The target was an antibiotic biosynthesis monooxygenase from Hyphomicrobiales, or possibly one domain of it.

Target sequence: MTEALEIVTFRLKPGKTAGFAAAFAAANEPVSDWLRRQPGFLSRHLAERGNSWIDVVRWQSREDAQAAAEKIMAEIGDYAAFQAIDPESIDMSHALVIASA

Starting nanobody (VHH) binder, numbered sequentially along the chain: QVQLQESGGGLVQAGGSLRLSCAASGSGGFLKSQGWYRQAPGKLRELVAAIFVNGDTKYADSVKGRFTISRDNAKNTVYLQMNSLKAEDTAVYYCNAKYFYGNSTVDYWGQGTQVTVSS

This is the structural model for those sequences.
Amino acid sequence: MTEALEIVTFRLKPGKTAGFAAAFAAANEPVSDWLRRQPGFLSRHLAERGNSWIDVVRWQSREDAQAAAEKIMAEIGDYAAFQAIDPESIDMSHALVIASA
Amino acid sequence: QVQLQESGGGLVQAGGSLRLSCAASGSGGFLKSQGWYRQAPGKLRELVAAIFVNGDTKYADSVKGRFTISRDNAKNTVYLQMNSLKAEDTAVYYCNAKYFYGNSTVDYWGQGTQVTVSS
């Protein structure tokens, strides 16, 4: 199987400003717990990038990433972390991993 | 692949109510949004209402306070409750779903359901 990266970028809703990163990280702990239980989950890195965010999840396969993506909102879409996100700003892409170190 | 099946359209008197349903089947990837668009004769298709994966909603100004979009995740069905209907609401209403799939956004559309509001 070829590992996959799932790359999501987004902005937070207006009014979520400087100093919010720790609160957003804490709100994301339950999301990380859910992801760790998904078949094929390997790792997650959620990072600030200027006025936006990047969330990179590594999966054992693209199929595992897709299976999780198809059910995540139904199972945990009401979690506080998702309520903070501007849903129209979300972009998602995937890449196959061809080398790791 | 996602298939969308609308129902609930019809003829209704001004001031009346209708509820549209849109049942989705299949798999399309990560759901971005679901919604309703409408198109009257001689006009461009316009957004009526959208519901996003996190439950946030968006409405056209012309329908705010009268229309409500909702989703039943267990039935994979989106509803549009239309109250206080006006003649200008007469249109074909289309269900839409947008997904992230691979490295693209993919749109799915229903075939449309006619709503006719008589005075």

All structures and effects on binding described here are computed predictions, presumably reasonable estimates but not measurements.

## Step 1: N103G

Judged against the starting design, N103G in CDR3 was predicted to diminish binding. The binder's Asn103 had rested against Ser93 and hydrogen-bonded to the backbone of His94, both in a target strand. Glycine only grazed the target's Met92 and Ser93. Removing the side chain probably cost the loop an anchor on this strand, and Asn103 was retained.

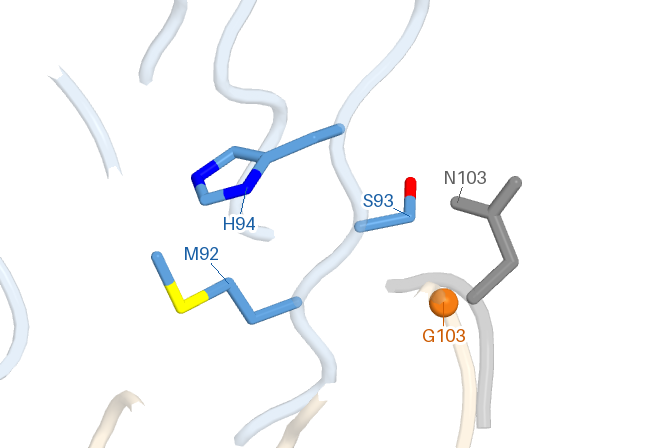
N103G beside the target's Met92, Ser93 and His94, with the old side chain in gray, the new one in orange and target residues in blue, as in all close-ups. Here and below, any dashes link polar atoms that lie close in one sampled model; the description keeps to bonds found in a majority of the models.

## Step 2: G102P

G102P, also in CDR3, was flagged as probably binding far more loosely than the starting design. The backbone of the binder's Gly102 had hydrogen-bonded to the target's His94. Proline touched His94 without forming that bond, and the neighboring Asn103 lost its hold on the target's Ser93 and His94. Proline has no amide hydrogen and restricts backbone geometry, so it may have prevented the loop from lying properly along the strand. The edit was dropped.

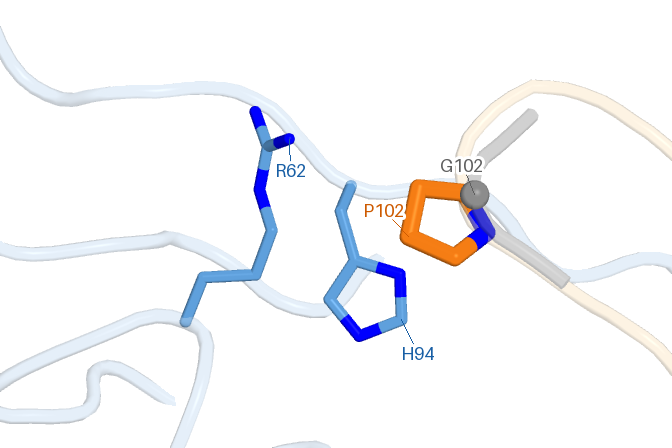
G102P with the target's Arg62 and His94.

## Step 3: V53Q

V53Q in CDR2 was evaluated for its effect on binding, and the prediction was favorable. Valine and glutamine both lay against Met73 in a target helix, so the contacts alone did not explain the gain. A longer side chain without a branch near the backbone may have fitted this surface more easily. The Gln53 variant became the best design so far.

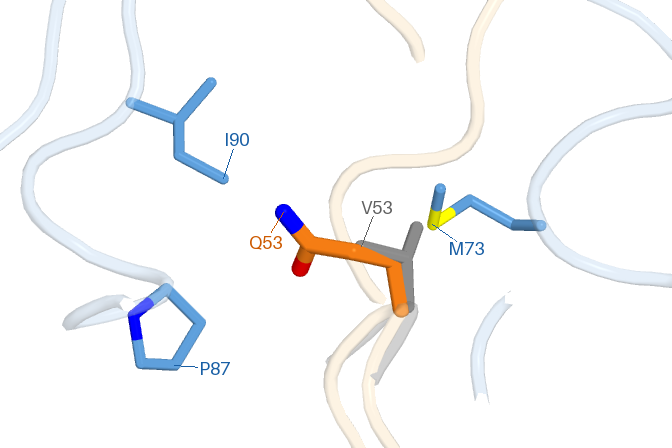
V53Q with the target's Met73, Pro87 and Ile90.

## Step 4: Q53T

The binder bearing Q53T was predicted to hold the target less well than the best design so far. Threonine kept the contact with the target's Met73, so the partner was again unchanged. Like valine, threonine is short and beta-branched, which suggested that reach or shape mattered more here than polarity. Gln53 stayed.

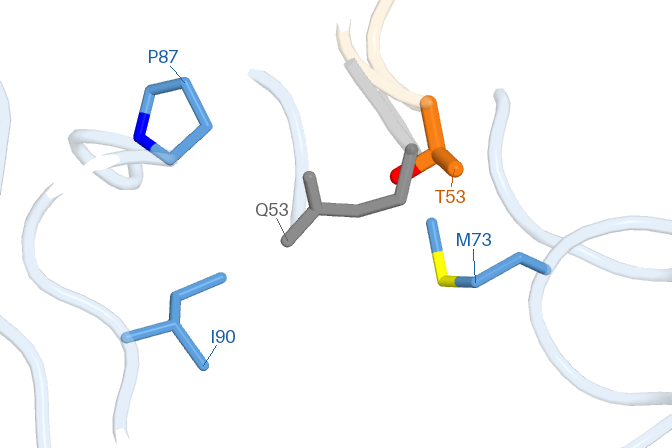
Q53T with the target's Met73, Pro87 and Ile90.

## Step 5: Q53M and D56H

With Q53M and D56H made together in CDR2, binding was expected to be comparable to that of the best design so far. The binder's Met53 reached the target's Ile90 as well as Met73, and its Asn54 gained a hydrogen bond to the backbone of the target's Ile85. His56 stayed against the target's Pro87 but lacked the salt bridge that Asp56 had made with Lys13. A hydrophobic gain may have offset an electrostatic loss, although the effects could not be separated. Neither edit was kept.

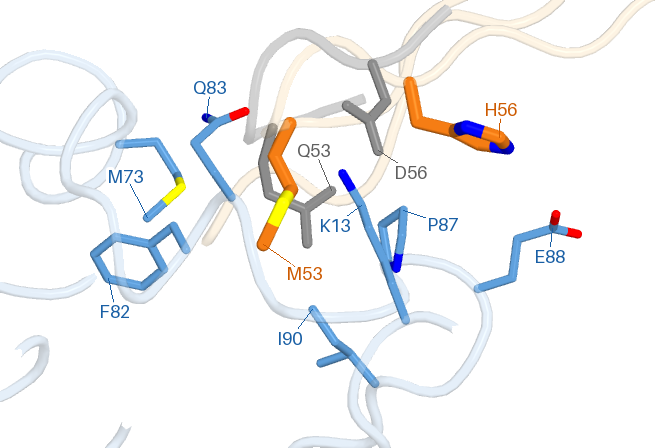
Q53M and D56H with the target's Lys13, Met73, Phe82, Gln83, Pro87, Glu88 and Ile90.

## Step 6: G55S and T105K

G55S in CDR2 and T105K in CDR3 together produced tighter predicted binding. The binder's position 55 had no persistent target contact as either glycine or serine. Thr105 had none either, whereas Lys105 came just within reach of the target's Asp91. Charge attraction there, or an effect of serine on the shape of CDR2, could have helped, but neither edit was tested alone. Both were carried forward with Gln53.

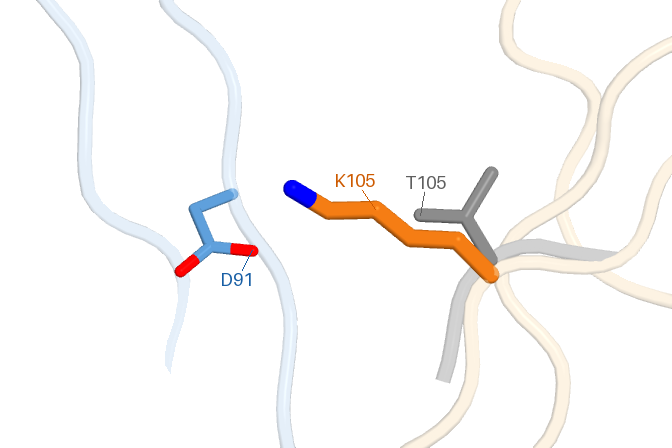
T105K with the target's Asp91.

## Step 7: G102R

Relative to the new best design, G102R conferred essentially no change in predicted binding. In that design, the binder's Gly102 only skimmed the target's Gln66, Met92, Ser93 and His94. Arg102 formed a backbone-to-backbone hydrogen bond with His94 and lay against the target's Arg62, bringing like charges together. The binder's Asn103 lost its contacts with the strand, while its Asn73 met the target's Ala74.

Gains and losses may have cancelled. The contrast with proline suggested that position 102 could accept a large side chain if its backbone stayed free to adjust and hydrogen-bond. Gly102 was retained.

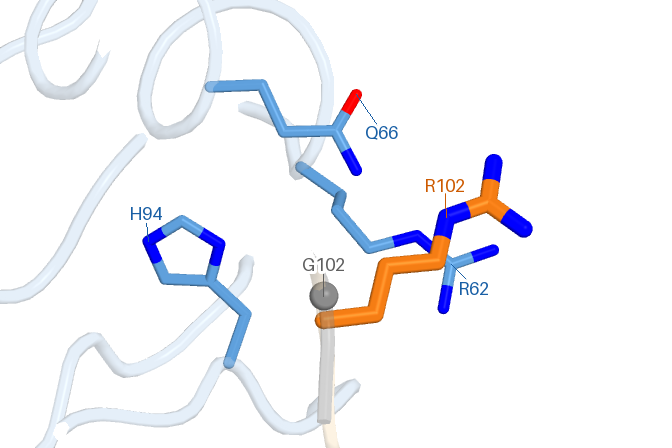
G102R with the target's Arg62, Gln66 and His94.

## Step 8: L31V

L31V in CDR1 was flagged as probably indistinguishable in binding from the best design so far. Valine sat more firmly against the target's Met73 than leucine had. The binder's Gln53 also reached the target's Pro87, and the binder's Asn73 touched the target's Ala74. These additions brought no evident benefit, and Leu31 stayed.

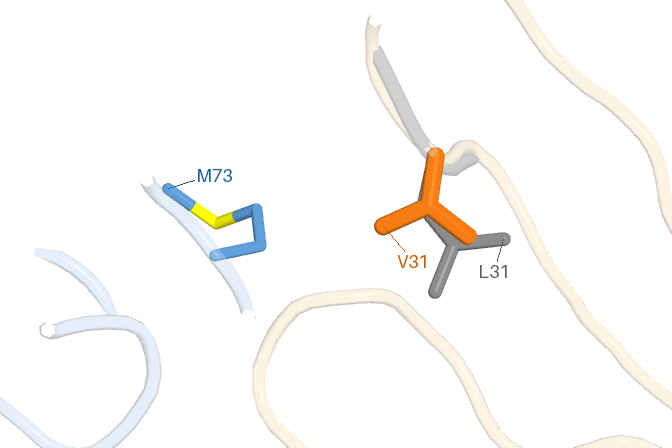
L31V with the target's Met73.

## Step 9: Y101Q

For Y101Q in CDR3, the predicted effect on binding was neutral. The binder's Tyr101 had leaned on Gln66 in a target helix, whereas glutamine made no lasting contact. The ring's contact with this polar residue therefore seemed to contribute little. The edit was not adopted.

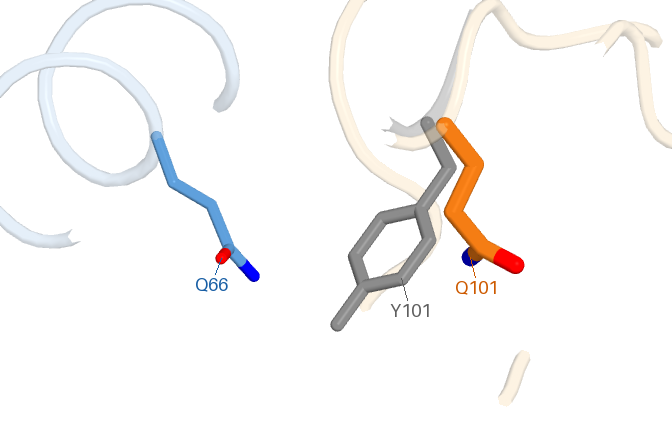
Y101Q with the target's Gln66.

## Step 10: F30I

The binder carrying F30I in CDR1 was expected to bind less well than the best design so far. Its Phe30 had covered a hydrophobic patch formed by the target's Ala69, Ile72, Met73 and Met92. Isoleucine kept only Ala69 from that patch and touched Glu70. The binder's Lys32 gained a hydrogen bond to the backbone of the target's Ile90, but its Asn54 lost its interactions with the target's Phe82 and Gln83.

Although hydrophobic, the short, beta-branched side chain apparently could not reach across the patch, and the disturbance extended to CDR2. Phe30 was retained.

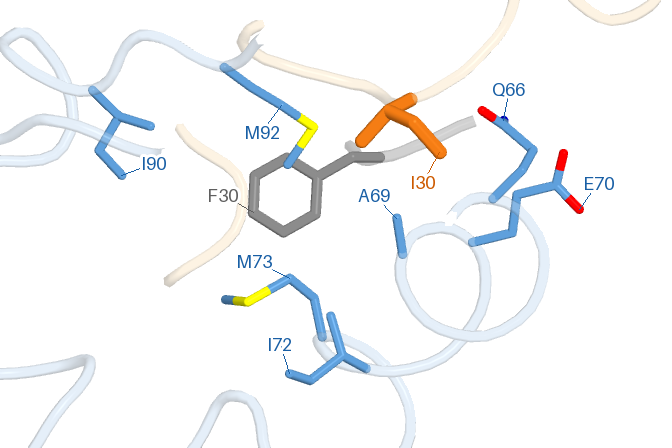
F30I with the target's Gln66, Ala69, Glu70, Ile72, Met73, Ile90 and Met92.

## Step 11: N54S and N103G

With N54S in CDR2 and N103G in CDR3, binding was likely to be poorer. The binder's Asn54 had nestled against the target's Phe82 and Pro87, hydrogen-bonding to the Phe82 backbone and, through its own backbone, to Gln83. Serine only brushed Gln83 and Pro87, and Gly103 again gave up the hydrogen bond to the target's His94. New bonds from the binder's Lys32 to the backbones of the target's Glu88 and Ile90 did not compensate.

Because N103G had already been unfavorable alone, the cost of N54S itself remained uncertain. Both edits were dropped.

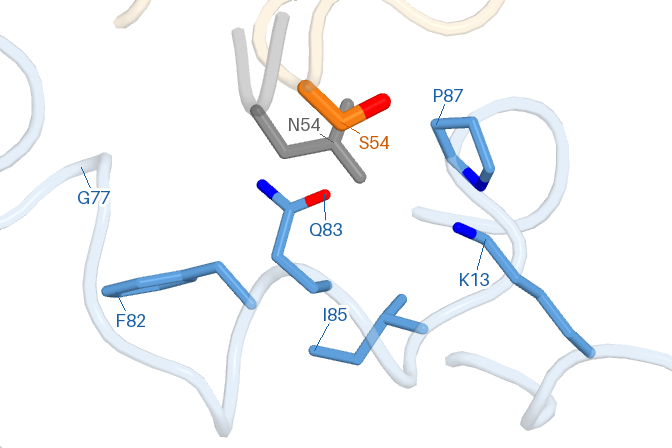
N54S with the target's Lys13, Gly77, Phe82, Gln83, Ile85 and Pro87.

## Step 12: S27T

S27T in CDR1 left predicted binding essentially unaltered. The binder's Ser27 had hydrogen-bonded to Glu70 in a target helix, whereas threonine simply rested against it. The bond may have been worth little, as is common where water competes for polar groups. Ser27 stayed.

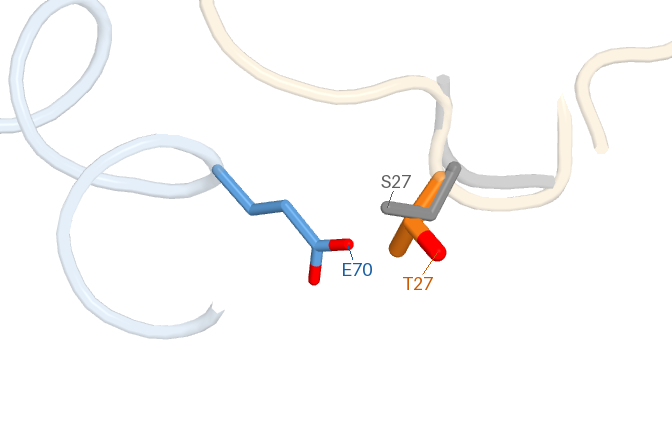
S27T with the target's Glu70.

## Step 13: G29A

Judged against the best design so far, G29A in CDR1 conferred diminished predicted binding. The binder's Gly29 had only lightly touched the target's Gln66, Ala69 and Glu70, and alanine remained in similarly faint contact with Ala69 and Glu70. This small difference did not explain the result. The loop may have needed a backbone conformation that glycine adopts more easily, and Gly29 was kept.

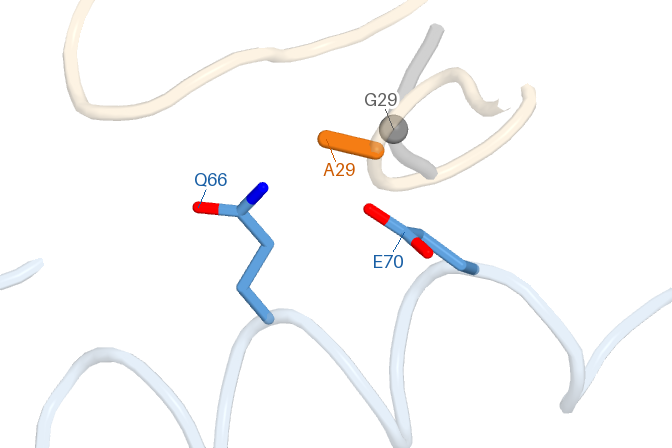
G29A with the target's Gln66 and Glu70.

## Step 14: S27R and Q53R

The pair S27R and Q53R was flagged as probably binding about as tightly as the best design so far. The binder's Arg27 replaced the hydrogen bond to the target's Glu70 with a salt bridge, and the backbone of Gly29 also bonded to that glutamate. The long Arg53 side chain reached the target's Ile90 in addition to Met73.

However, the binder's Phe30 shifted from the target's Ile72 and Met73 toward Glu6 and Val8, and its Asn103 came away from the target's Ser93. The new interactions may have been offset by this rearrangement. Neither edit was carried forward.

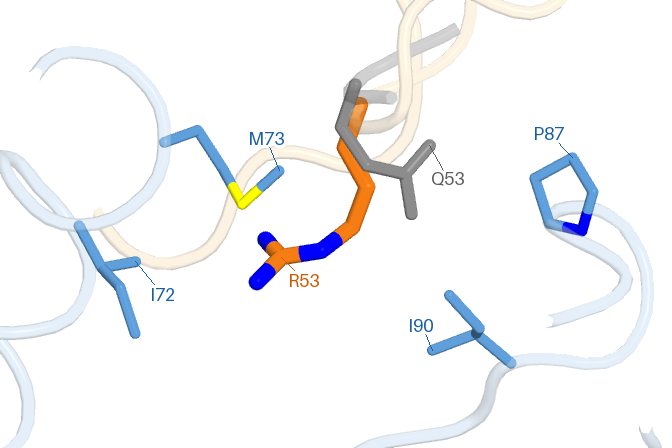
Q53R with the target's Ile72, Met73, Pro87 and Ile90.

## Step 15: D56G and N103D

D56G in CDR2 and N103D in CDR3 were evaluated together, and the predicted effect on binding was unfavorable. Gly56 lost both the salt bridge to the target's Lys13 and the contact with Pro87. Asp103 only grazed the target's Ser93 and His94; unlike asparagine, a charged aspartate side chain cannot donate a hydrogen bond to a backbone carbonyl.

The binder's Lys32, Asn54 and Gly102 gained hydrogen bonds to the backbones of the target's Ile90, Ile85 and His94, respectively, although Asn54 no longer lay against Phe82. Either edit could have caused the decline, and both were dropped.

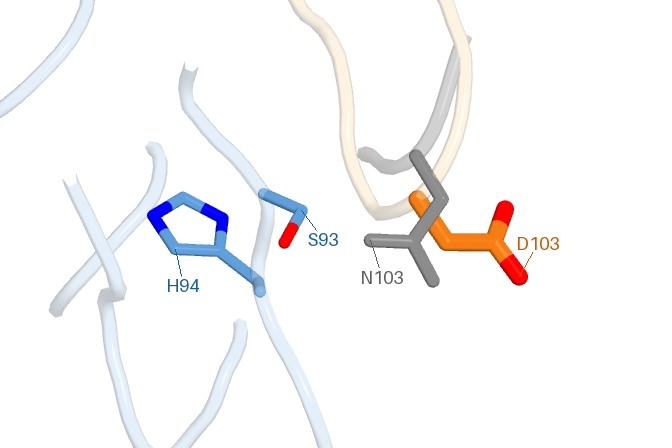
N103D with the target's Ser93 and His94.

## Step 16: Q53F

The binder bearing Q53F was predicted to hold the target better than the best design so far. Whereas Gln53 had contacted only the target's Met73, the phenylalanine ring engaged Met73, Phe82, Ile85, Pro87 and Ile90. The binder's Phe30 and Lys32 also closed onto the target's Ile90, and its Asn54 gained a hydrogen bond to the Ile85 backbone. Its Asn103 lost contact with the target's Ser93.

The ring probably filled a hydrophobic hollow that valine and threonine were too short to occupy and that glutamine, methionine and arginine had covered only in part. Phe53 was carried forward with Ser55 and Lys105.

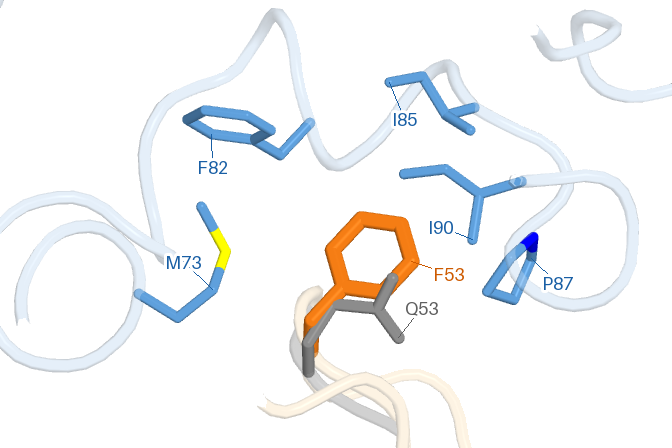
Q53F with the target's Met73, Phe82, Ile85, Pro87 and Ile90.

## Step 17: S27T

When S27T was made in the Phe53 design, binding was expected to be comparable. The binder's Ser27 now had only a marginal contact with the target's Glu70, and threonine sat closer against it. As in step 12, the precise form of this contact seemed unimportant, and Ser27 stayed.

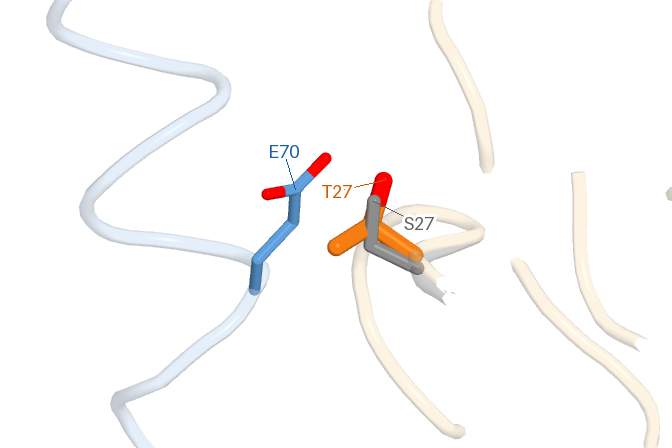
S27T with the target's Glu70.

## Step 18: F30Q

F30Q produced no appreciable change in predicted binding. Glutamine preserved the contacts with the target's Ala69, Ile72, Met73 and Met92, although both it and the binder's Lys32 lost Ile90. Elsewhere, the binder's Leu31 met the target's Met73, Gly102 hydrogen-bonded through its backbone to the target's His94, and Asn103 regained the target's Ser93.

Glutamine spanned the patch where isoleucine had not, suggesting that reach mattered more than aromatic character, although the two were tested in different backgrounds. Phe30 was retained.

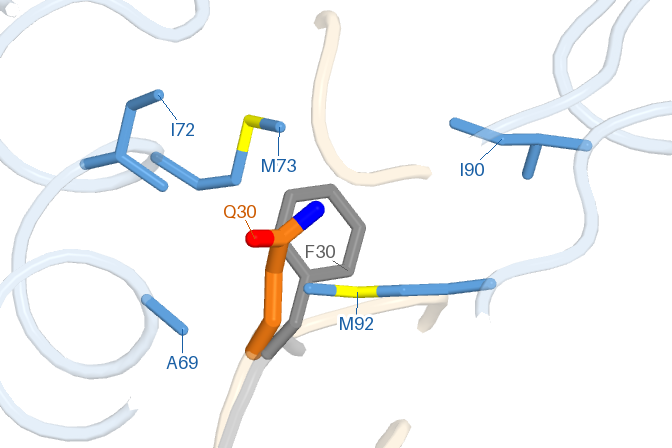
F30Q with the target's Ala69, Ile72, Met73, Ile90 and Met92.

## Step 19: F30W

Compared with the best design so far, F30W was predicted to leave binding about the same. Tryptophan covered the same target residues as phenylalanine: Ala69, Ile72, Met73, Ile90 and Met92. The binder's Gly102 gained a backbone hydrogen bond to the target's His94, and its Asn103 settled against Ser93 and His94. The patch apparently had room for a larger ring but offered it no additional partner, and the edit was not kept.

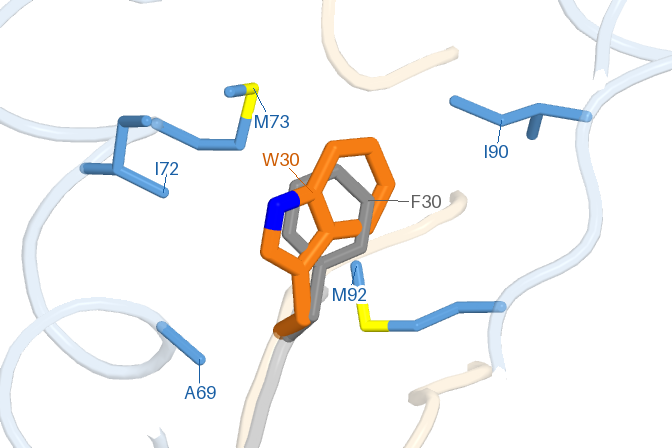
F30W with the target's Ala69, Ile72, Met73, Ile90 and Met92.

## Final design and target preferences

The best design overall came from step 16 and differed from the start by V53F, G55S and T105K. It was predicted to bind far better than the starting design, and its interface was modelled with confidence.

Final sequence: QVQLQESGGGLVQAGGSLRLSCAASGSGGFLKSQGWYRQAPGKLRELVAAIFFNSDTKYADSVKGRFTISRDNAKNTVYLQMNSLKAEDTAVYYCNAKYFYGNSKVDYWGQGTQVTVSS

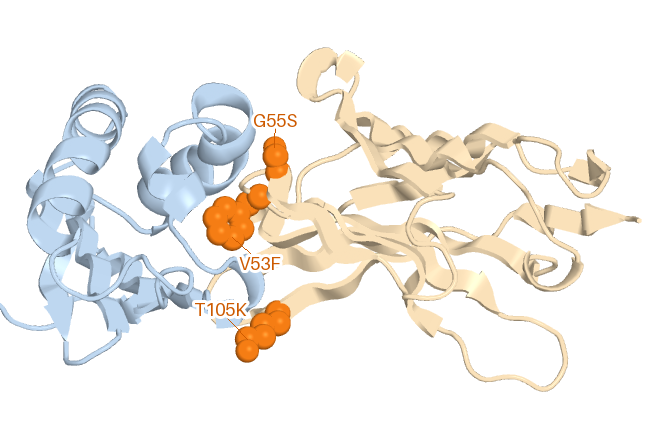
The whole final complex, with the target in pale blue, the binder in pale orange and the side chains that differ from the start as orange spheres.

The predictions favored thorough coverage of the target's hydrophobic surface around Met73 and Ile90. At binder position 53, an aromatic ring reaching the target's Met73, Phe82, Ile85, Pro87 and Ile90 performed best. Position 30 called for a side chain long enough to span the target's Ala69, Ile72, Met73 and Met92, with phenylalanine, tryptophan and glutamine about equal. The binder's Phe52, on the target's Pro87 and Glu88, and Phe100, on Ile90, Asp91 and Met92, extended this coverage but were never varied.

Around this core, the favored design paired asparagines with the target's backbone: Asn103 with His94, and Asn54 with Phe82 and Ile85. Only Asn103 was supported by an edit made alone. The binder's Asp56, Lys58 and Lys105 formed salt bridges with the target's Lys13, Glu88 and Asp91, respectively, although their individual worth was not established. Binder positions 27, 31 and 101 tolerated the edits tried without gaining from them.

The predictions argued against short, beta-branched residues at binder positions 30 and 53, alanine in place of Gly29, removal of the Asn103 side chain and, most strongly, proline at position 102, where CDR3 met the target's strand.